# Redesigning a nanobody against pantoate–beta-alanine ligase

The target is pantoate–beta-alanine ligase (AMP-forming) from Gammaproteobacteria.

Target sequence, possibly a single domain: MNNRTAEQRKIAPGLYKVLSSIADKLQAGERDLDEIIAIAGQELNEKGFRADDIQIRDADTLLEVSENSKRAVILVAAWLGDARLIDNKMVELA

Starting nanobody, numbered sequentially rather than by antibody convention: EVQLVESGGGVVQPGGSLRLSCAASGFTISDLILYWYRQAAGIERELIASITSYGDTNYVDSVKGRFTISRDNSENTMYLQMNSLRAEDTGLYYCATDDIGRSRFIAVWGQGTLVTVSS

All structures and outcomes here are computed rather than measured, so real binding may differ.

## Trial 1

Binder Y35, in CDR1, rests against target L62. What does Y35->R do?

Prediction: Binding is predicted to be greatly impaired, and the starting design remains the reference. No reliable pose emerges. A charged side chain probably makes a poor partner for the nonpolar leucine.

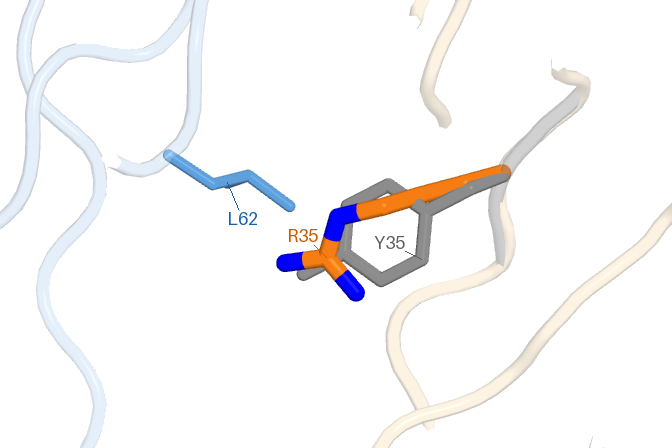
Y35->R overlaid on the reference pose near target L62, with the old side chain gray, the new one orange and target residues blue. Dashes in these pictures mark polar contacts in a single prediction; some don't hold up in repeat predictions, and the text doesn't count them.

## Trial 2

Binder I33, also in CDR1, lies against target N88. How does I33->Q fare?

Prediction: This substitution is predicted to impair binding severely and is dropped. The binder cannot be placed with confidence, which suggests that this position needs nonpolar packing.

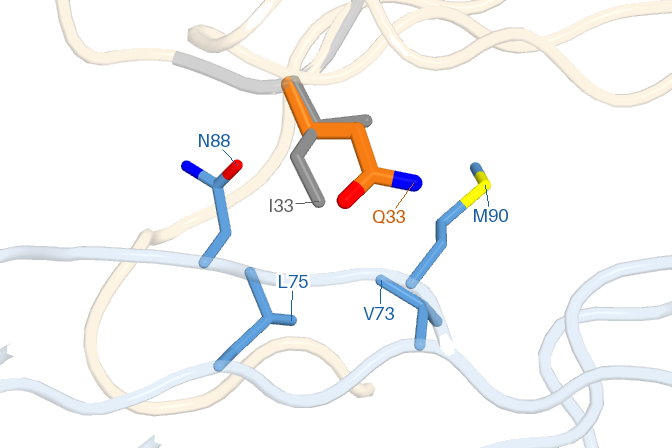
I33->Q overlaid on the reference pose, with target V73, L75, N88 and M90.

## Trial 3

In CDR2, binder S53 hydrogen-bonds to target N88, partly through its backbone. What follows from S53->Q?

Prediction: Predicted binding is greatly impaired, so serine stays. The pose becomes uncertain, perhaps because glutamine is too long for so close an approach.

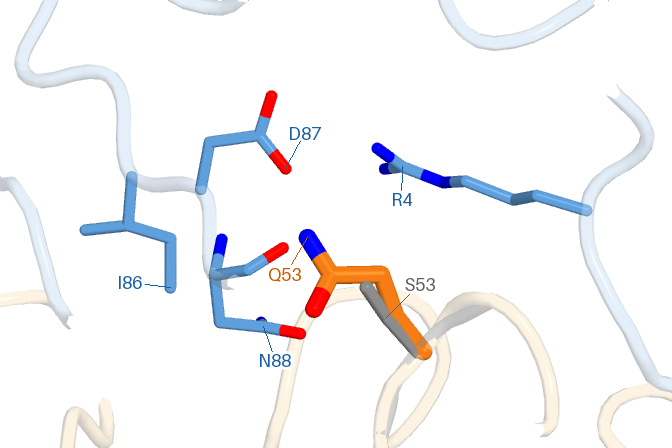
S53->Q overlaid on the reference pose, with target R4, I86, D87 and N88.

## Trial 4

In CDR3, binder S103 grazes target D53 and Q55, while binder F105 meets target Q55, R57, L62 and L75. What happens with S103->G and F105->W?

Prediction: The pair is predicted to improve binding and enters the reference. W105 keeps the old partners and adds target V73, G103 only brushes target D53, and binder V60 now meets target D60. The larger ring may cover more nonpolar surface, though neither substitution is tested alone.

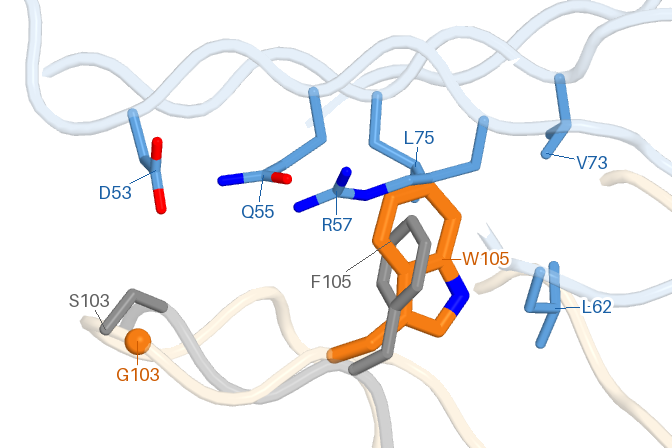
F105->W and S103->G, with target D53, Q55, R57, L62, V73 and L75.

## Trial 5

Binder Y35 contacts target L62, and CDR2 residues S50 and D56 skim target M90. What is the effect of Y35->M, S50->W and D56->F?

Prediction: Together they are predicted to impair binding greatly, and the reference stands. With no dependable pose, the cause is unclear, but losing the ring at 35 or crowding position 50 could contribute.

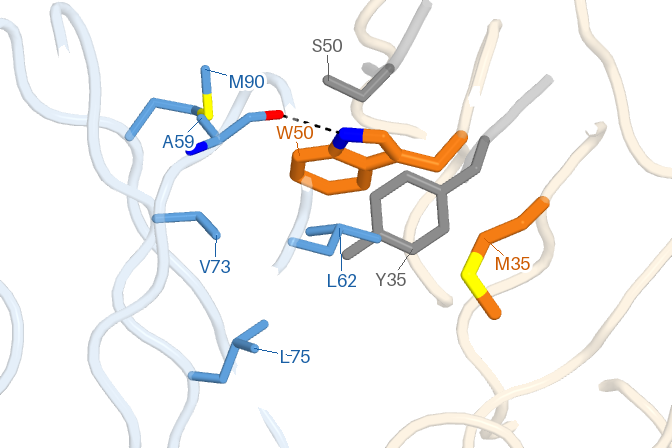
S50->W and Y35->M, with target A59, L62, V73, L75 and M90.

## Trial 6

Binder N58, in CDR2, hydrogen-bonds to target D60, R71 and the A59 backbone, and lies against target A59 and M90. Binder Y35 touches target L62. How do Y35->V and N58->D fare?

Prediction: A large impairment of binding is predicted, and neither is kept. No trustworthy pose results. Aspartate may be repelled by target D60, and valine may be too short to replace the ring.

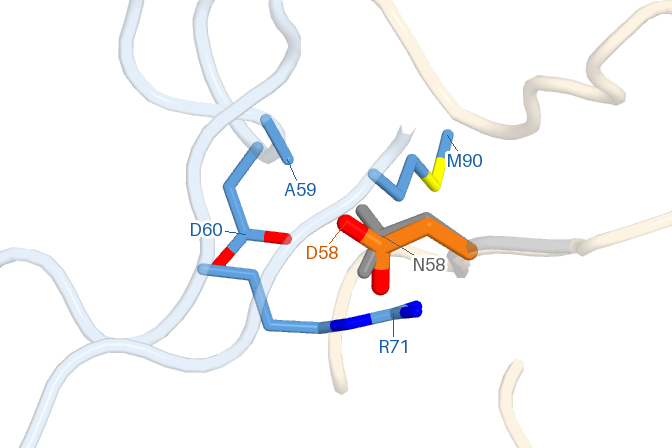
N58->D overlaid on the reference pose, with target A59, D60, R71 and M90.

## Trial 7

Binder N58 bonds to target A59, D60 and R71, its neighbour Y59 grazes target D60, and binder W105 covers target Q55, R57, L62, V73 and L75. What do N58->S, Y59->F and W105->D do?

Prediction: The set is predicted to impair binding severely and is discarded. The binder's placement is unresolved. Trading a broad ring for a small acid is a plausible cause, although the other substitutions may share the blame.

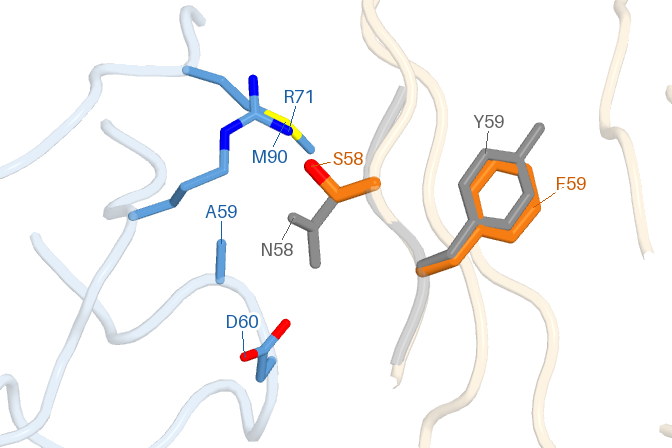
N58->S and Y59->F overlaid on the reference pose, with target A59, D60, R71 and M90.

## Trial 8

Binder Y35 touches target L62, binder N58 bonds to target A59, D60 and R71, and CDR3 residue D98 just reaches target L75. What follows from Y35->F, N58->Y and D98->L?

Prediction: Binding is predicted to improve greatly, making this the reference. The pose shifts. F35 meets target L62 and V73, L98 meets target L62 and L75, and Y58 lies along target M90 while hydrogen-bonding to target R71 and E92.

Framework Y37 gains target A59 and D60, and binder I100 gains target R84, while binder D31, L47 and T52 give up some contacts. Better coverage of the nonpolar patch probably helps, but no single substitution can take the credit.

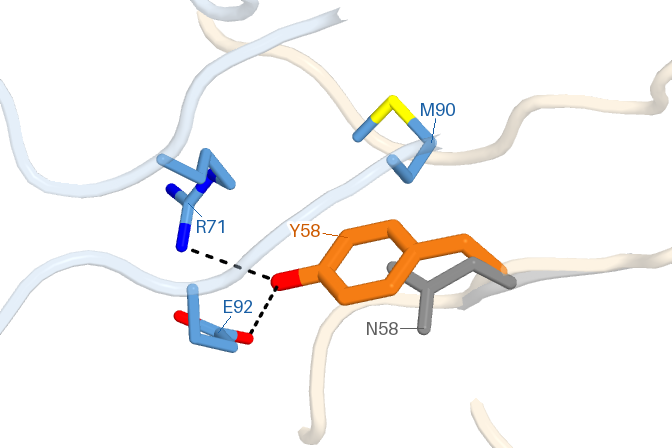
N58->Y with target R71, M90 and E92, the earlier binder overlaid on the new pose.

## Trial 9

Binder A107, in CDR3, sits against target L62. What does A107->V do?

Prediction: Predicted binding is essentially unchanged, so alanine stays. Valine still touches target L62, which gains binder Y37 as a partner but loses binder L98. These changes may cancel out.

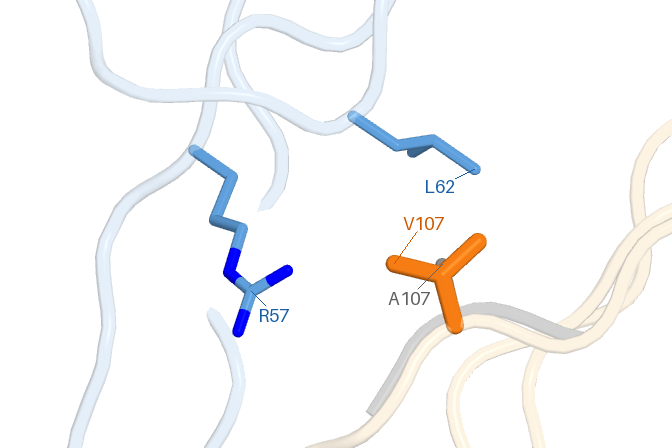
A107->V, with target R57 and L62.

## Trial 10

Binder I33 now contacts target V73, N88 and M90. In CDR3, I100 touches target A77, R84 and I86, and its backbone bonds to R84. What happens with I33->Q and I100->R?

Prediction: The pair is predicted to impair binding and is dropped. Q33 keeps only target N88. R100 forms a salt bridge with target D52 but sits near positively charged target R84, which loses its bond to the binder's G101 backbone. Repulsion and lost packing may outweigh the bridge.

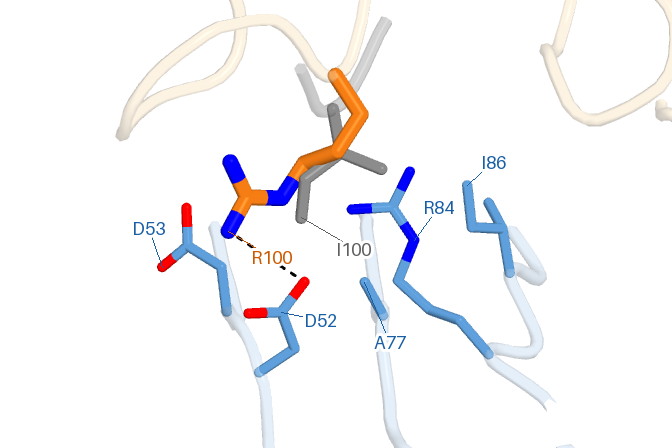
I100->R, with target D52, D53, A77, R84 and I86.

## Trial 11

Binder S30, in CDR1, has no consistent contact with the target. How does S30->P fare?

Prediction: Little change in binding is expected, and the reference holds. Proline makes no lasting contact either, and the loop apparently tolerates its rigidity.

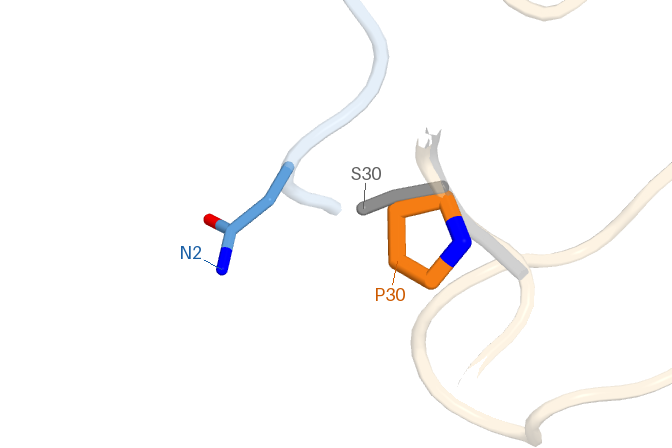
S30->P, with target N2.

## Trial 12

Binder R104, in CDR3, lightly brushes target D53. What is the effect of R104->N?

Prediction: Binding is predicted to stay about level, so arginine remains. Asparagine grazes the same residue, suggesting that the charge matters little. Binder N73 gains target N2, while binder I100 loses its bond to target R84 and its contact with target I86.

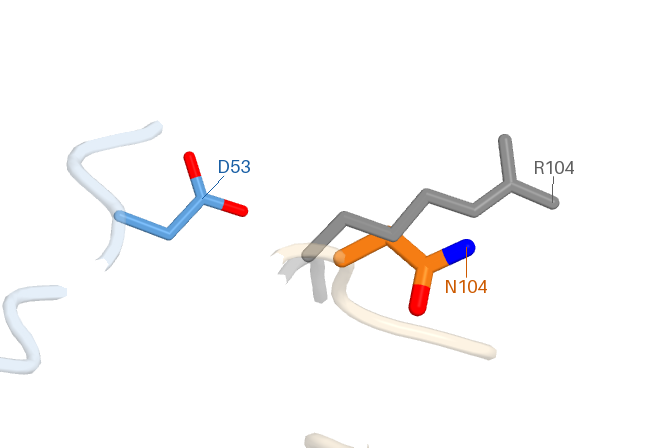
R104->N, with target D53.

## Trial 13

Binder I33 meets target V73, N88 and M90, binder S50 skims target M90, and binder I100 meets target A77, R84 and I86. What do I33->T, S50->W and I100->R do?

Prediction: They are predicted to impair binding greatly, and none is kept. T33 scarcely reaches target N88, and R100 again pairs with target D52 close to target R84. W50 settles on target M90, while binder Y58 loses target R71 and binder L47 loses target D60. Tryptophan may disturb its neighbours, compounding weaker packing and charge repulsion.

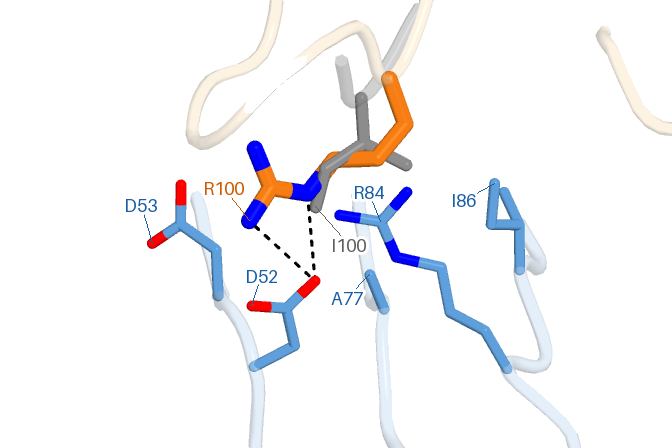
I100->R, shown among target D52, D53, A77, R84 and I86.

## Trial 14

Binder S30 and CDR2 residue G55 lack stable target contacts, and binder R104 grazes target D53. What follows from S30->D, G55->N and R104->K?

Prediction: Modelled binding hardly moves, and the reference stands. The D30 backbone bonds to target R4, N55 finds no regular partner, and K104 brushes target D53. These positions seem peripheral.

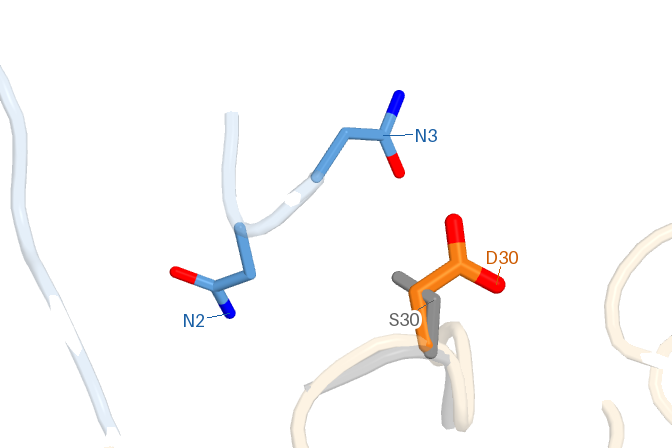
S30->D, with target N2 and N3.

## Trial 15

Binder T52, in CDR2, makes only glancing contact with target N88. How does T52->D fare?

Prediction: This substitution is predicted to improve binding and joins the reference. The aspartate still only grazes target N88. Binder L98 gains target R57, while hydrogen bonds from binder Y58 to target E92 and from binder I100 to target R84 disappear. These contacts do not explain the gain.

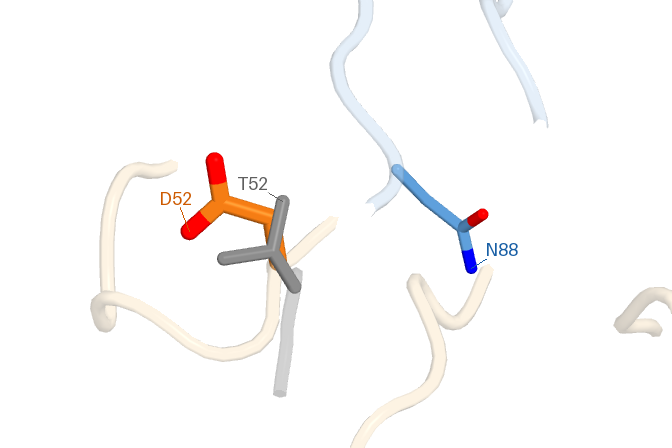
T52->D, with target N88.

## Trial 16

Binder S30 still has no regular partner on the target. What does S30->T do?

Prediction: No appreciable change in binding is predicted, so serine stays. Threonine just reaches target R9, probably too lightly to matter.

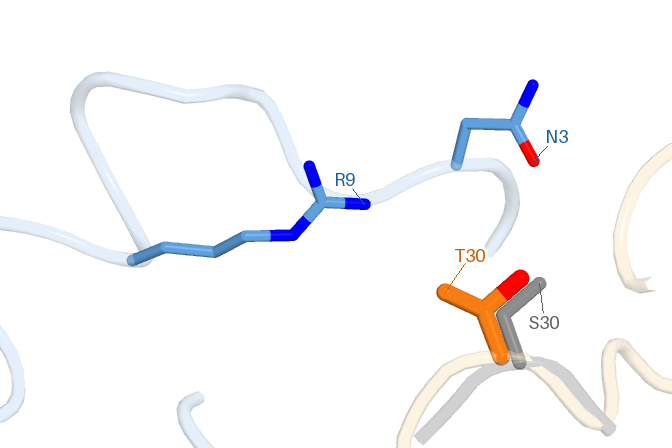
S30->T, with target N3 and R9.

## Trial 17

Binder W105 now nestles among target D53, Q55, L75, V76, A77 and I86, with hydrogen bonds to target D53, R57 and L75. Binder A107 touches target L62. What happens with W105->S and A107->Q?

Prediction: Binding is predicted to be severely impaired, and the reference is retained. S105 offers only a hydrogen bond to target R57. Q107 keeps target L62 and bonds to its backbone, and binder I100 trades target R84 for L75. Losing the ring's extensive packing is the likeliest cause, though it is not tested alone.

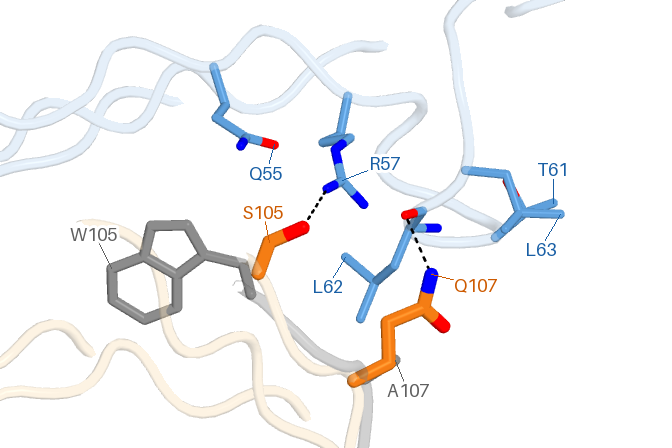
W105->S and A107->Q with target Q55, R57, T61, L62 and L63, the earlier binder overlaid on the new pose.

## What the predictions favor

The best design comes from trial 15 and is predicted to bind far better than the start. It carries Y35->F, T52->D, N58->Y, D98->L, S103->G and F105->W.

Final sequence: EVQLVESGGGVVQPGGSLRLSCAASGFTISDLILFWYRQAAGIERELIASIDSYGDTYYVDSVKGRFTISRDNSENTMYLQMNSLRAEDTGLYYCATLDIGRGRWIAVWGQGTLVTVSS

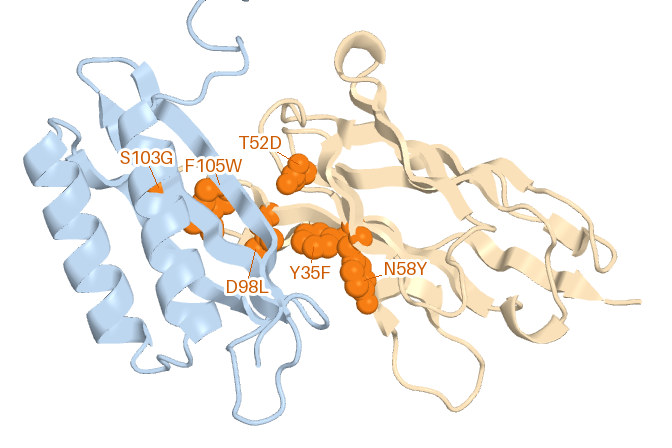
The final complex, with the target pale blue, the binder pale orange and side chains that differ from the start as orange spheres.

The predictions favor aromatic and aliphatic side chains across the target's strands and its loop residue L62. On the binder, that means tryptophan at 105 against target L75 to A77, an aromatic ring at 35 and leucine at 98 around target L62, isoleucine at 33 by target V73 and N88, and isoleucine at 100 by target A77 and R84.

Binder tyrosines combine packing with hydrogen bonds: Y37 to the target's A59 backbone, Y54 to target D87, and Y58 to target R71. Aspartate is favored at binder position 52 for unclear reasons, while the substitutions tried at 30, 55 and 104 make little difference.

The predictions disfavor arginine at binder position 35 and glutamine at 33 or 53. Less certainly, because they appear only in combinations, they also argue against small polar residues at 58 or 105, tryptophan at 50, and arginine at 100 beside target R84.